The target was the YfcL family protein of Pistricoccus aurantiacus.

Target sequence: MSHPQRCEPIIRHVKISFQDTGDHDTMTDPLADRAAAIHEALRHMENHADEDQLFALGYLIPQVPLVMEMAEYEPENVEPEDFDALFAEWLEGTFAEDAMSPQDRGQILMLWLEACQLADAA

Starting nanobody, numbered sequentially along the chain rather than by an antibody scheme: QVQLVESGGGVVQTGDSLMLSCTVSGHTPSIKVMGWFRQTPRKQREFVAAIYSGTGRTIYGNSVKGRFTVSRDNAKNMVYLRMNSLKPEDTAVYFCAVAKKLTLLPEKEELYDYWGQGTQVTVSS

All structures and binding effects here were predicted from modelled interfaces, not measured.

The first trial put glutamate in place of the binder's Lys108, and the prediction was a loss in affinity relative to the starting design. This CDR3 lysine had formed a salt bridge with the target's Glu74. Reversing the charge presumably turned attraction into repulsion, and the variant had no reliable pose. The starting design remained the incumbent, the best so far.

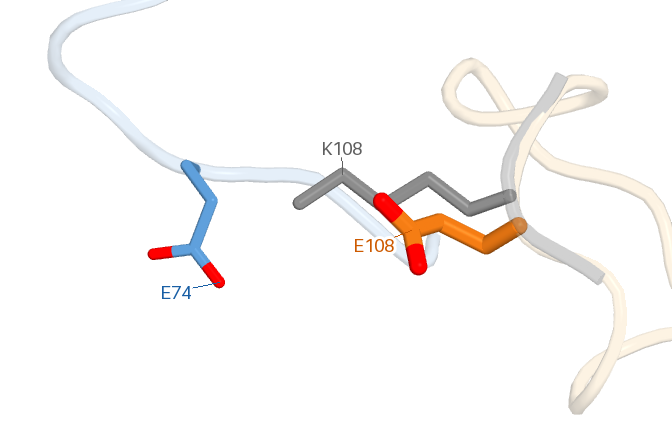
Glutamate in place of Lys108 near the target's Glu74, with the old side chain gray, the new one orange and target residues blue. Dashes in these pictures mark polar contacts in a single prediction; only those that persist from model to model count as bonds in the text.

With glutamate in place of Lys32, in CDR1, the modelled interface was plausibly less stable. The lysine had only grazed the target's Glu97, but an acid there would face a like charge, which may be why no dependable complex emerged. The mutation was dropped.

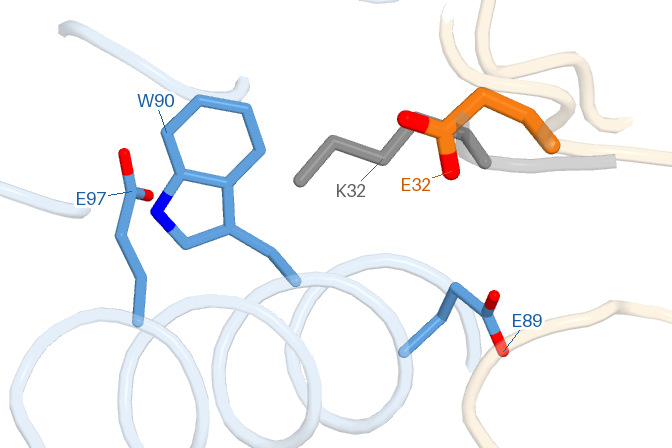
Glutamate in place of Lys32, with the target's Glu89, Trp90 and Glu97.

The next trial combined alanine in place of Ser30, lysine in place of Tyr52, and serine in place of both Thr103 and Leu111. Per the model, the set probably impaired recognition, and it was discarded. Tyr52 had packed against the target's Glu89, and Thr103 had hydrogen-bonded to the backbone of its Glu72. Ser30 and Leu111 had merely brushed the target's Glu97 and Glu72, respectively. The variant could not be placed with confidence, and no single mutation could be blamed.

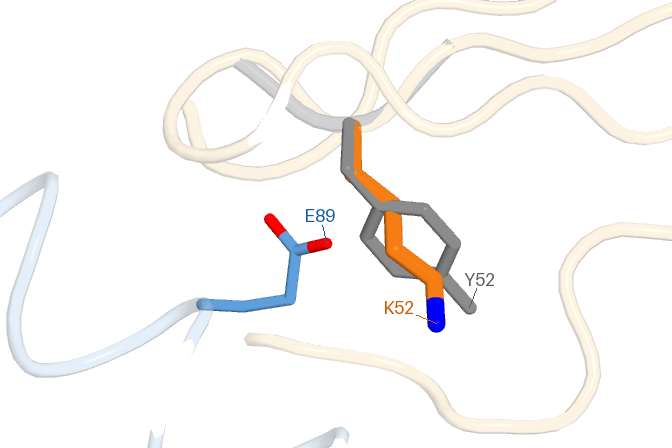
Lysine in place of Tyr52, overlaid on the earlier pose beside the target's Glu89.

After valine in place of Pro29, glycine in place of Ser30, arginine in place of Lys32 and alanine in place of Met34, the binder showed a predicted gain in affinity over the incumbent. The pose shifted, and CDR1 now engaged the target's Glu97: Val29 packed against it, the Gly30 backbone hydrogen-bonded to it, and Arg32 formed a salt bridge with it while lying against the target's Trp90. Position 34 made no steady contact before or after. The credit belonged to the group, and all four were carried forward.

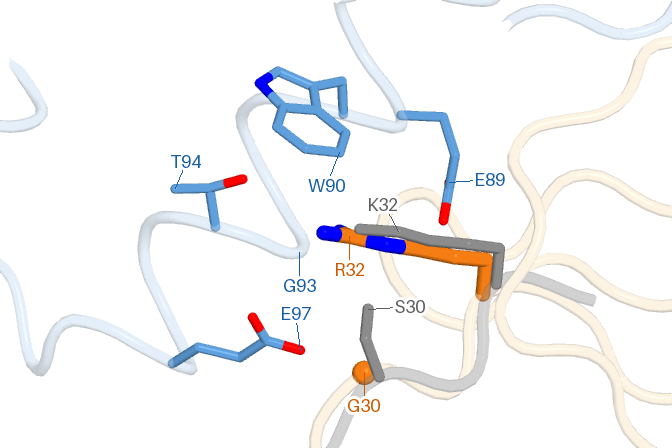
Arginine in place of Lys32 and glycine in place of Ser30, with the target's Glu89, Trp90, Gly93, Thr94 and Glu97.

With asparagine in place of Arg32, the computed interface was plausibly far less stable, so arginine stayed. Short and neutral, asparagine could not form the salt bridge to the target's Glu97 and probably could not reach its Trp90. No trustworthy pose was found. Together with the earlier glutamate, this suggested a need for a long, positive side chain.

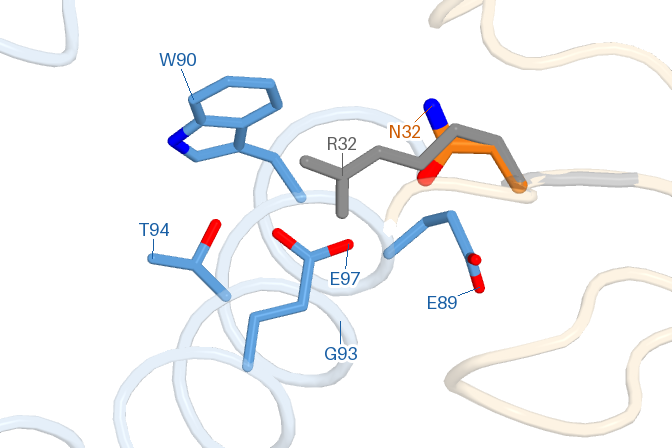
Asparagine in place of Arg32, overlaid on the earlier pose near the target's Trp90 and Glu97.

Per the model, valine in place of Thr103 probably impaired recognition severely. Valine has nearly the shape of threonine but lacks the hydroxyl, the likely donor to the backbone of the target's Glu72. Losing that polar group may explain why the binding mode became uncertain. Threonine was retained.

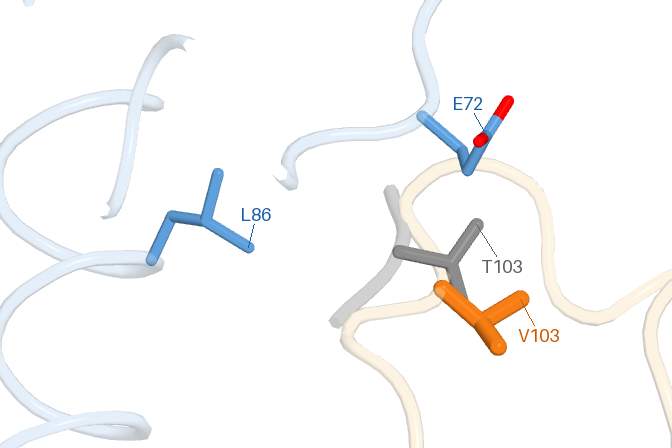
Valine in place of Thr103, overlaid on the earlier pose with the target's Glu72 and Leu86.

After proline in place of Val29, serine in place of Gly30, asparagine in place of Arg32 and serine in place of Thr55, the predicted affinity fell far below the incumbent's, and no convincing pose remained. The set altered the CDR1 residues holding the target's Glu97. It also trimmed Thr55 in CDR2, which had packed on the target's Ala88 and Glu89 and hydrogen-bonded to the latter through backbone and side chain. Asparagine alone had already been very costly, so little could be inferred about Ser55. None was kept.

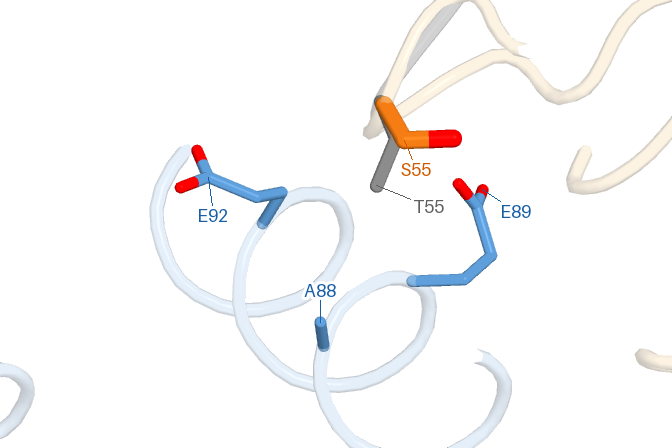
Serine in place of Thr55, overlaid on the earlier pose with the target's Ala88, Glu89 and Glu92.

The modelled interface with isoleucine in place of Leu104 was plausibly much less stable. This CDR3 leucine had nestled among the target's Leu31, Tyr73, Asp82 and Leu86, with a backbone-to-backbone hydrogen bond to its Glu72. Isoleucine is equally large but branches nearer the backbone, so the lack of a reliable pose suggested a site sensitive to shape. Leucine stayed.

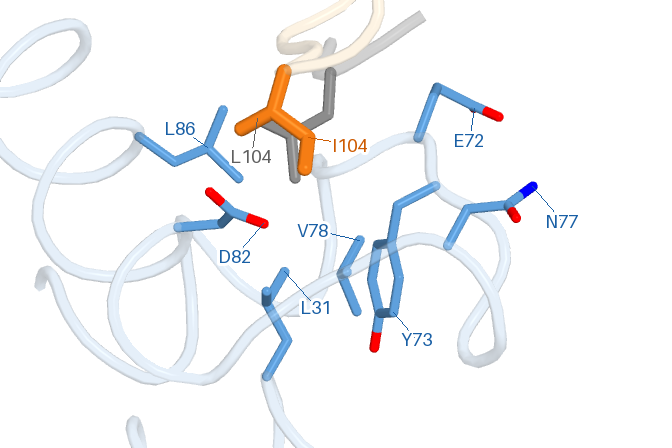
Isoleucine in place of Leu104, among the target's Leu31, Glu72, Tyr73, Asp82 and Leu86.

Per the model, arginine in place of Lys101 probably enhanced recognition. The lysine had paired with the target's Glu72 in the starting design but had no steady contact in the incumbent. Arginine packed against Glu72 and formed a salt bridge with it, perhaps helped by its longer reach and broad charged group. The binder's Thr103 also gained packing on that glutamate, although Arg32 lost its salt bridge to the target's Glu97. This variant became the incumbent.

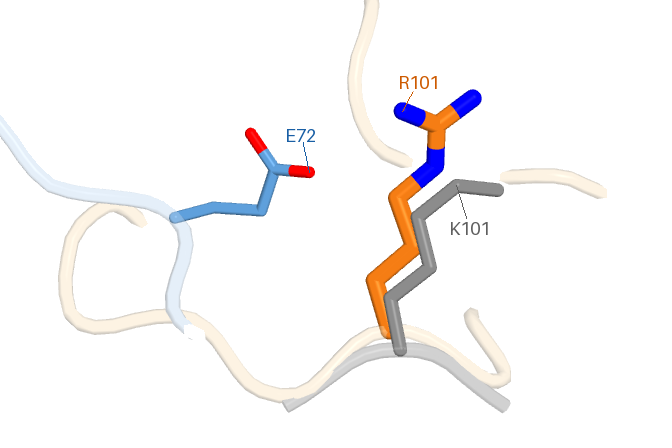
Arginine in place of Lys101, beside the target's Glu72.

After valine in place of Leu111, the binder showed a predicted gain in affinity, and the mutation was adopted. Both CDR3 side chains only skimmed the target's Glu72, while the binder's Thr103 lost its hydrogen bond and packing there. The contacts did not explain the gain, and they cautioned against treating that hydrogen bond as indispensable.

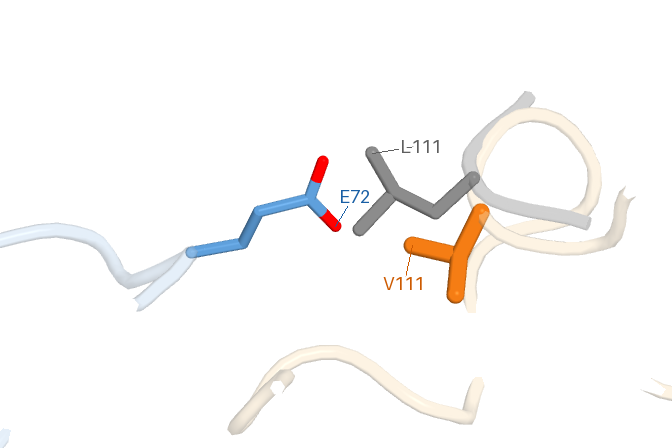
Valine in place of Leu111, near the target's Glu72.

With alanine in place of Val111, the computed interface was plausibly less stable. Contact with the target's Glu72 remained marginal, the pose shifted, and Thr103 regained its packing on that residue. Again the contacts offered no explanation, though an intermediate size may suit this part of the loop. Valine was kept.

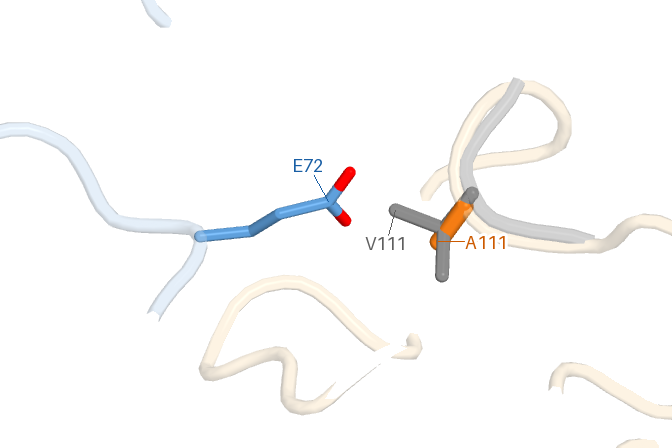
Alanine in place of Val111 near the target's Glu72, with the old binder overlaid on the new pose.

Per the model, arginine in place of Tyr52 probably weakened recognition greatly and left the pose unresolved. A positive charge near the target's Glu89 might seem attractive, but the tyrosine had packed against that residue, and its flat, rigid ring may have mattered more than charge. The earlier set containing lysine here was consistent with this reading. Tyrosine remained.

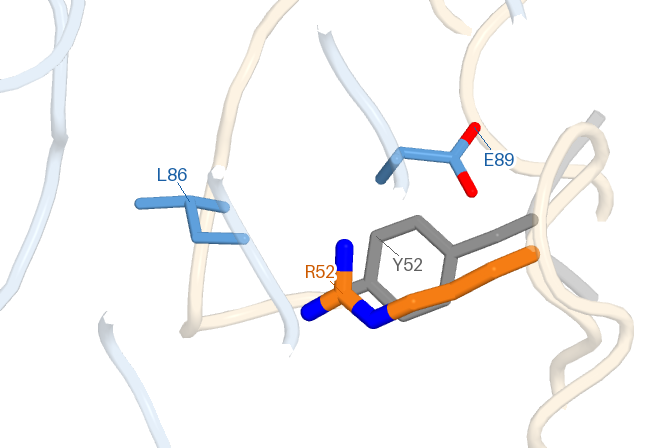
Arginine in place of Tyr52, with the target's Leu86 and Glu89.

After tyrosine in place of Leu104, the binder showed a large predicted loss in affinity, and the mutation was rejected. No credible pose survived. The ring and its hydroxyl probably fitted poorly where leucine had lain between the target's Leu31, Tyr73, Asp82 and Leu86.

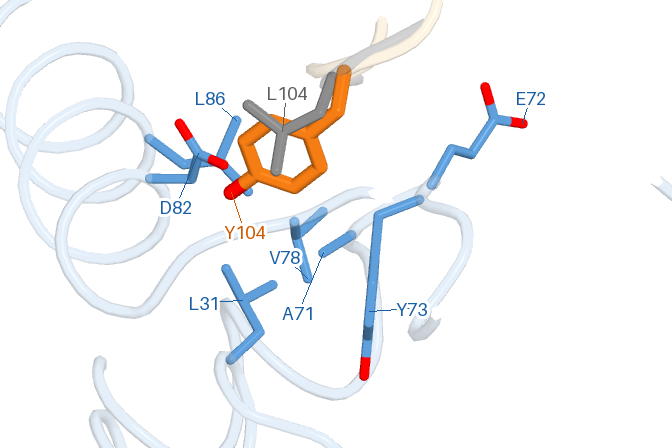
Tyrosine in place of Leu104, overlaid on the earlier pose among the target's Leu31, Tyr73, Asp82 and Leu86.

The modelled interface with arginine in place of Lys108 was plausibly as stable as before. The salt bridge to the target's Glu74 persisted through a shift in pose, and Thr103 picked up packing on the target's Glu72. Positive charge seemed to be what this position needed, in either form. The incumbent kept its lysine.

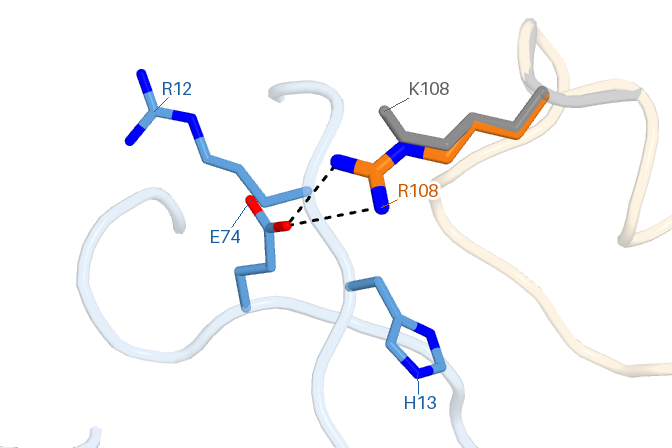
Arginine in place of Lys108 near the target's Arg12, His13 and Glu74, with the old binder overlaid on the new pose.

Per the model, tryptophan in place of Leu104 probably impaired recognition severely, and it too was set aside. The complex could not be modelled with confidence. As with isoleucine and tyrosine, a hydrophobic side chain was not enough, which implied that the site around the target's Tyr73 and Leu86 fitted leucine's particular shape.

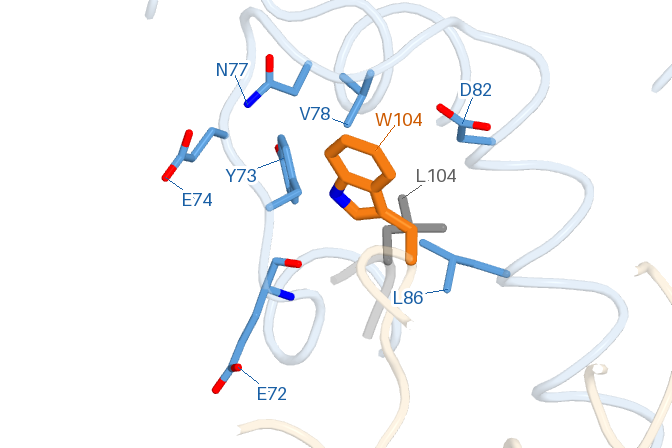
Tryptophan in place of Leu104, with the target's Glu72, Tyr73, Asp82 and Leu86.

After proline in place of Ala99, the binder showed a predicted gain in affinity over the incumbent. Neither residue steadily touched the target, but the pose shifted. The binder's Arg32 gained hydrogen bonds to the target's Thr94 and to the backbones of its Glu89 and Trp90, while Leu105 lost packing on the target's Glu72. Proline restricts the backbone and may have acted indirectly by setting the base of CDR3. It was carried forward.

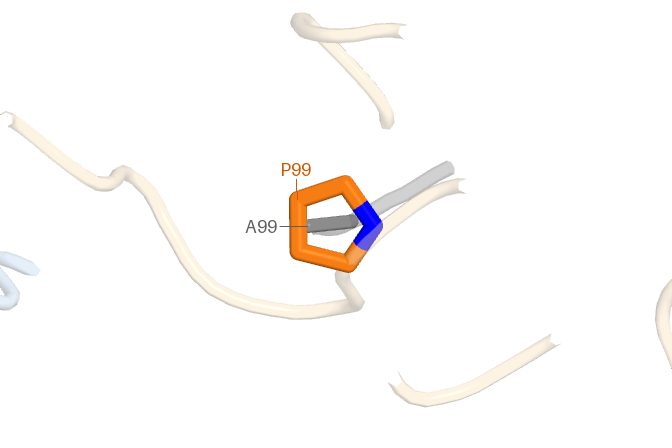
Proline in place of Ala99, with the old binder overlaid on the new pose and no target residue close enough to draw.

With phenylalanine in place of Val29, leucine in place of Arg32, valine in place of Ser53 and arginine in place of Asp113, the computed interface was plausibly far less stable. Phe29 still packed on the target's Glu97, position 53 still grazed its Glu89, and position 113 remained without steady contact. Leu32 kept the packing on the target's Trp90 but lost that on its Gly93, along with arginine's hydrogen bonds and its salt bridge to Glu97, which had re-formed by then. Gly30 also lost its hydrogen bond. Removing arginine was a likely cause, though not isolated here, and the set was dropped.

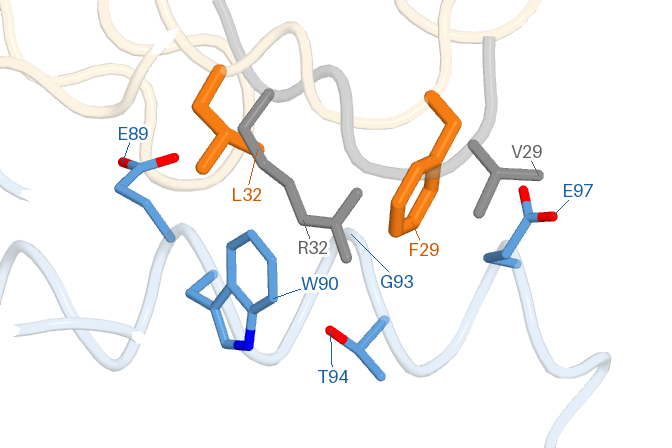
Leucine in place of Arg32 and phenylalanine in place of Val29, with the target's Glu89, Trp90, Gly93, Thr94 and Glu97.

Per the model, glutamate in place of Lys100 probably impaired recognition greatly, so lysine was retained. It had made only a glancing contact with the target's Met70. Glutamate made no steady contact, and the binder's Leu102 lost its packing on the target's Val67. These changes seemed small for such a loss, but adding negative charge near an acidic surface may have contributed.

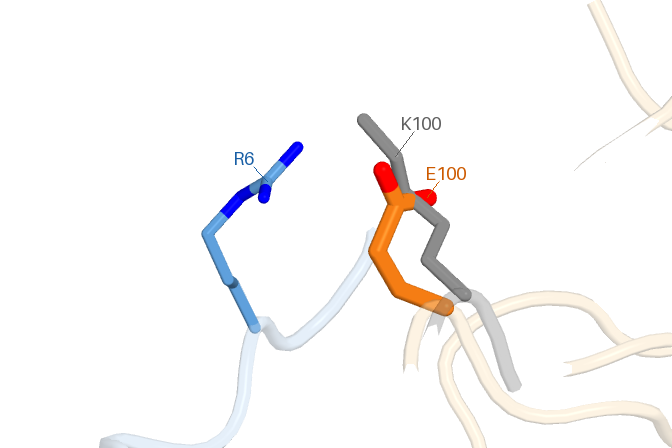
Glutamate in place of Lys100, with the target's Arg6.

The best design overall carried Val29, Gly30, Arg32, Ala34, Pro99, Arg101 and Val111. Its interface was modelled with confidence, and it was predicted to bind far better than the starting nanobody.

Final sequence: QVQLVESGGGVVQTGDSLMLSCTVSGHTVGIRVAGWFRQTPRKQREFVAAIYSGTGRTIYGNSVKGRFTVSRDNAKNMVYLRMNSLKPEDTAVYFCAVPKRLTLLPEKEEVYDYWGQGTQVTVSS

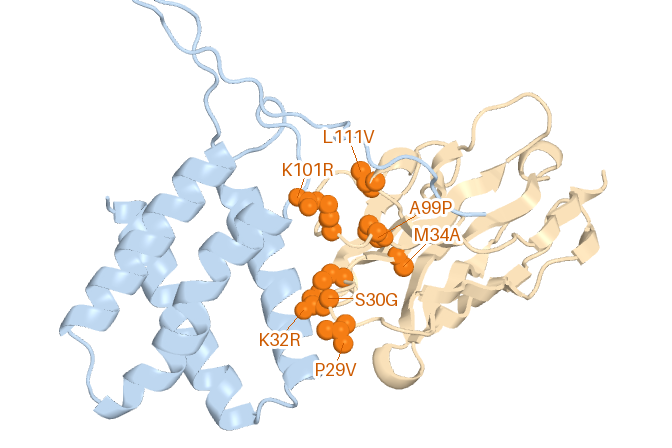
The final complex, with the target pale blue, the binder pale orange and the side chains that differ from the start as orange spheres.

For this target, the predictions favored a hydrophobic CDR3 center flanked by positive charge. The binder's Leu104 filled the site at the target's Leu31, Tyr73, Asp82 and Leu86, while Leu102 covered the target's Val67, Met70, Leu86 and Trp90. Both leucines also made backbone hydrogen bonds to the target's loop at Glu72, and Leu105 lay against its Tyr73 and Glu74. Around them, the model preferred arginine at binder position 101, which ended up packing on the target's Glu72 and hydrogen-bonding to its Glu69 backbone, and lysine or arginine at 108, facing the target's Glu74.

Along the target's helix from Ala88 to Glu97, the predictions favored arginine at binder position 32, which combined packing, hydrogen bonds and a salt bridge. Val29 and Gly30 accompanied it at the target's Glu97, and Tyr52, Gly54 and Thr55 held the target's Glu89. Proline at 99, threonine at 103 and valine at 111 were preferred for less direct reasons. The changes to avoid, by these predictions, were acids at binder positions 32, 100 and 108, a neutral residue at 32, isoleucine or large rings at 104, valine at 103, alanine at 111, and trading the ring at 52 for a positive charge.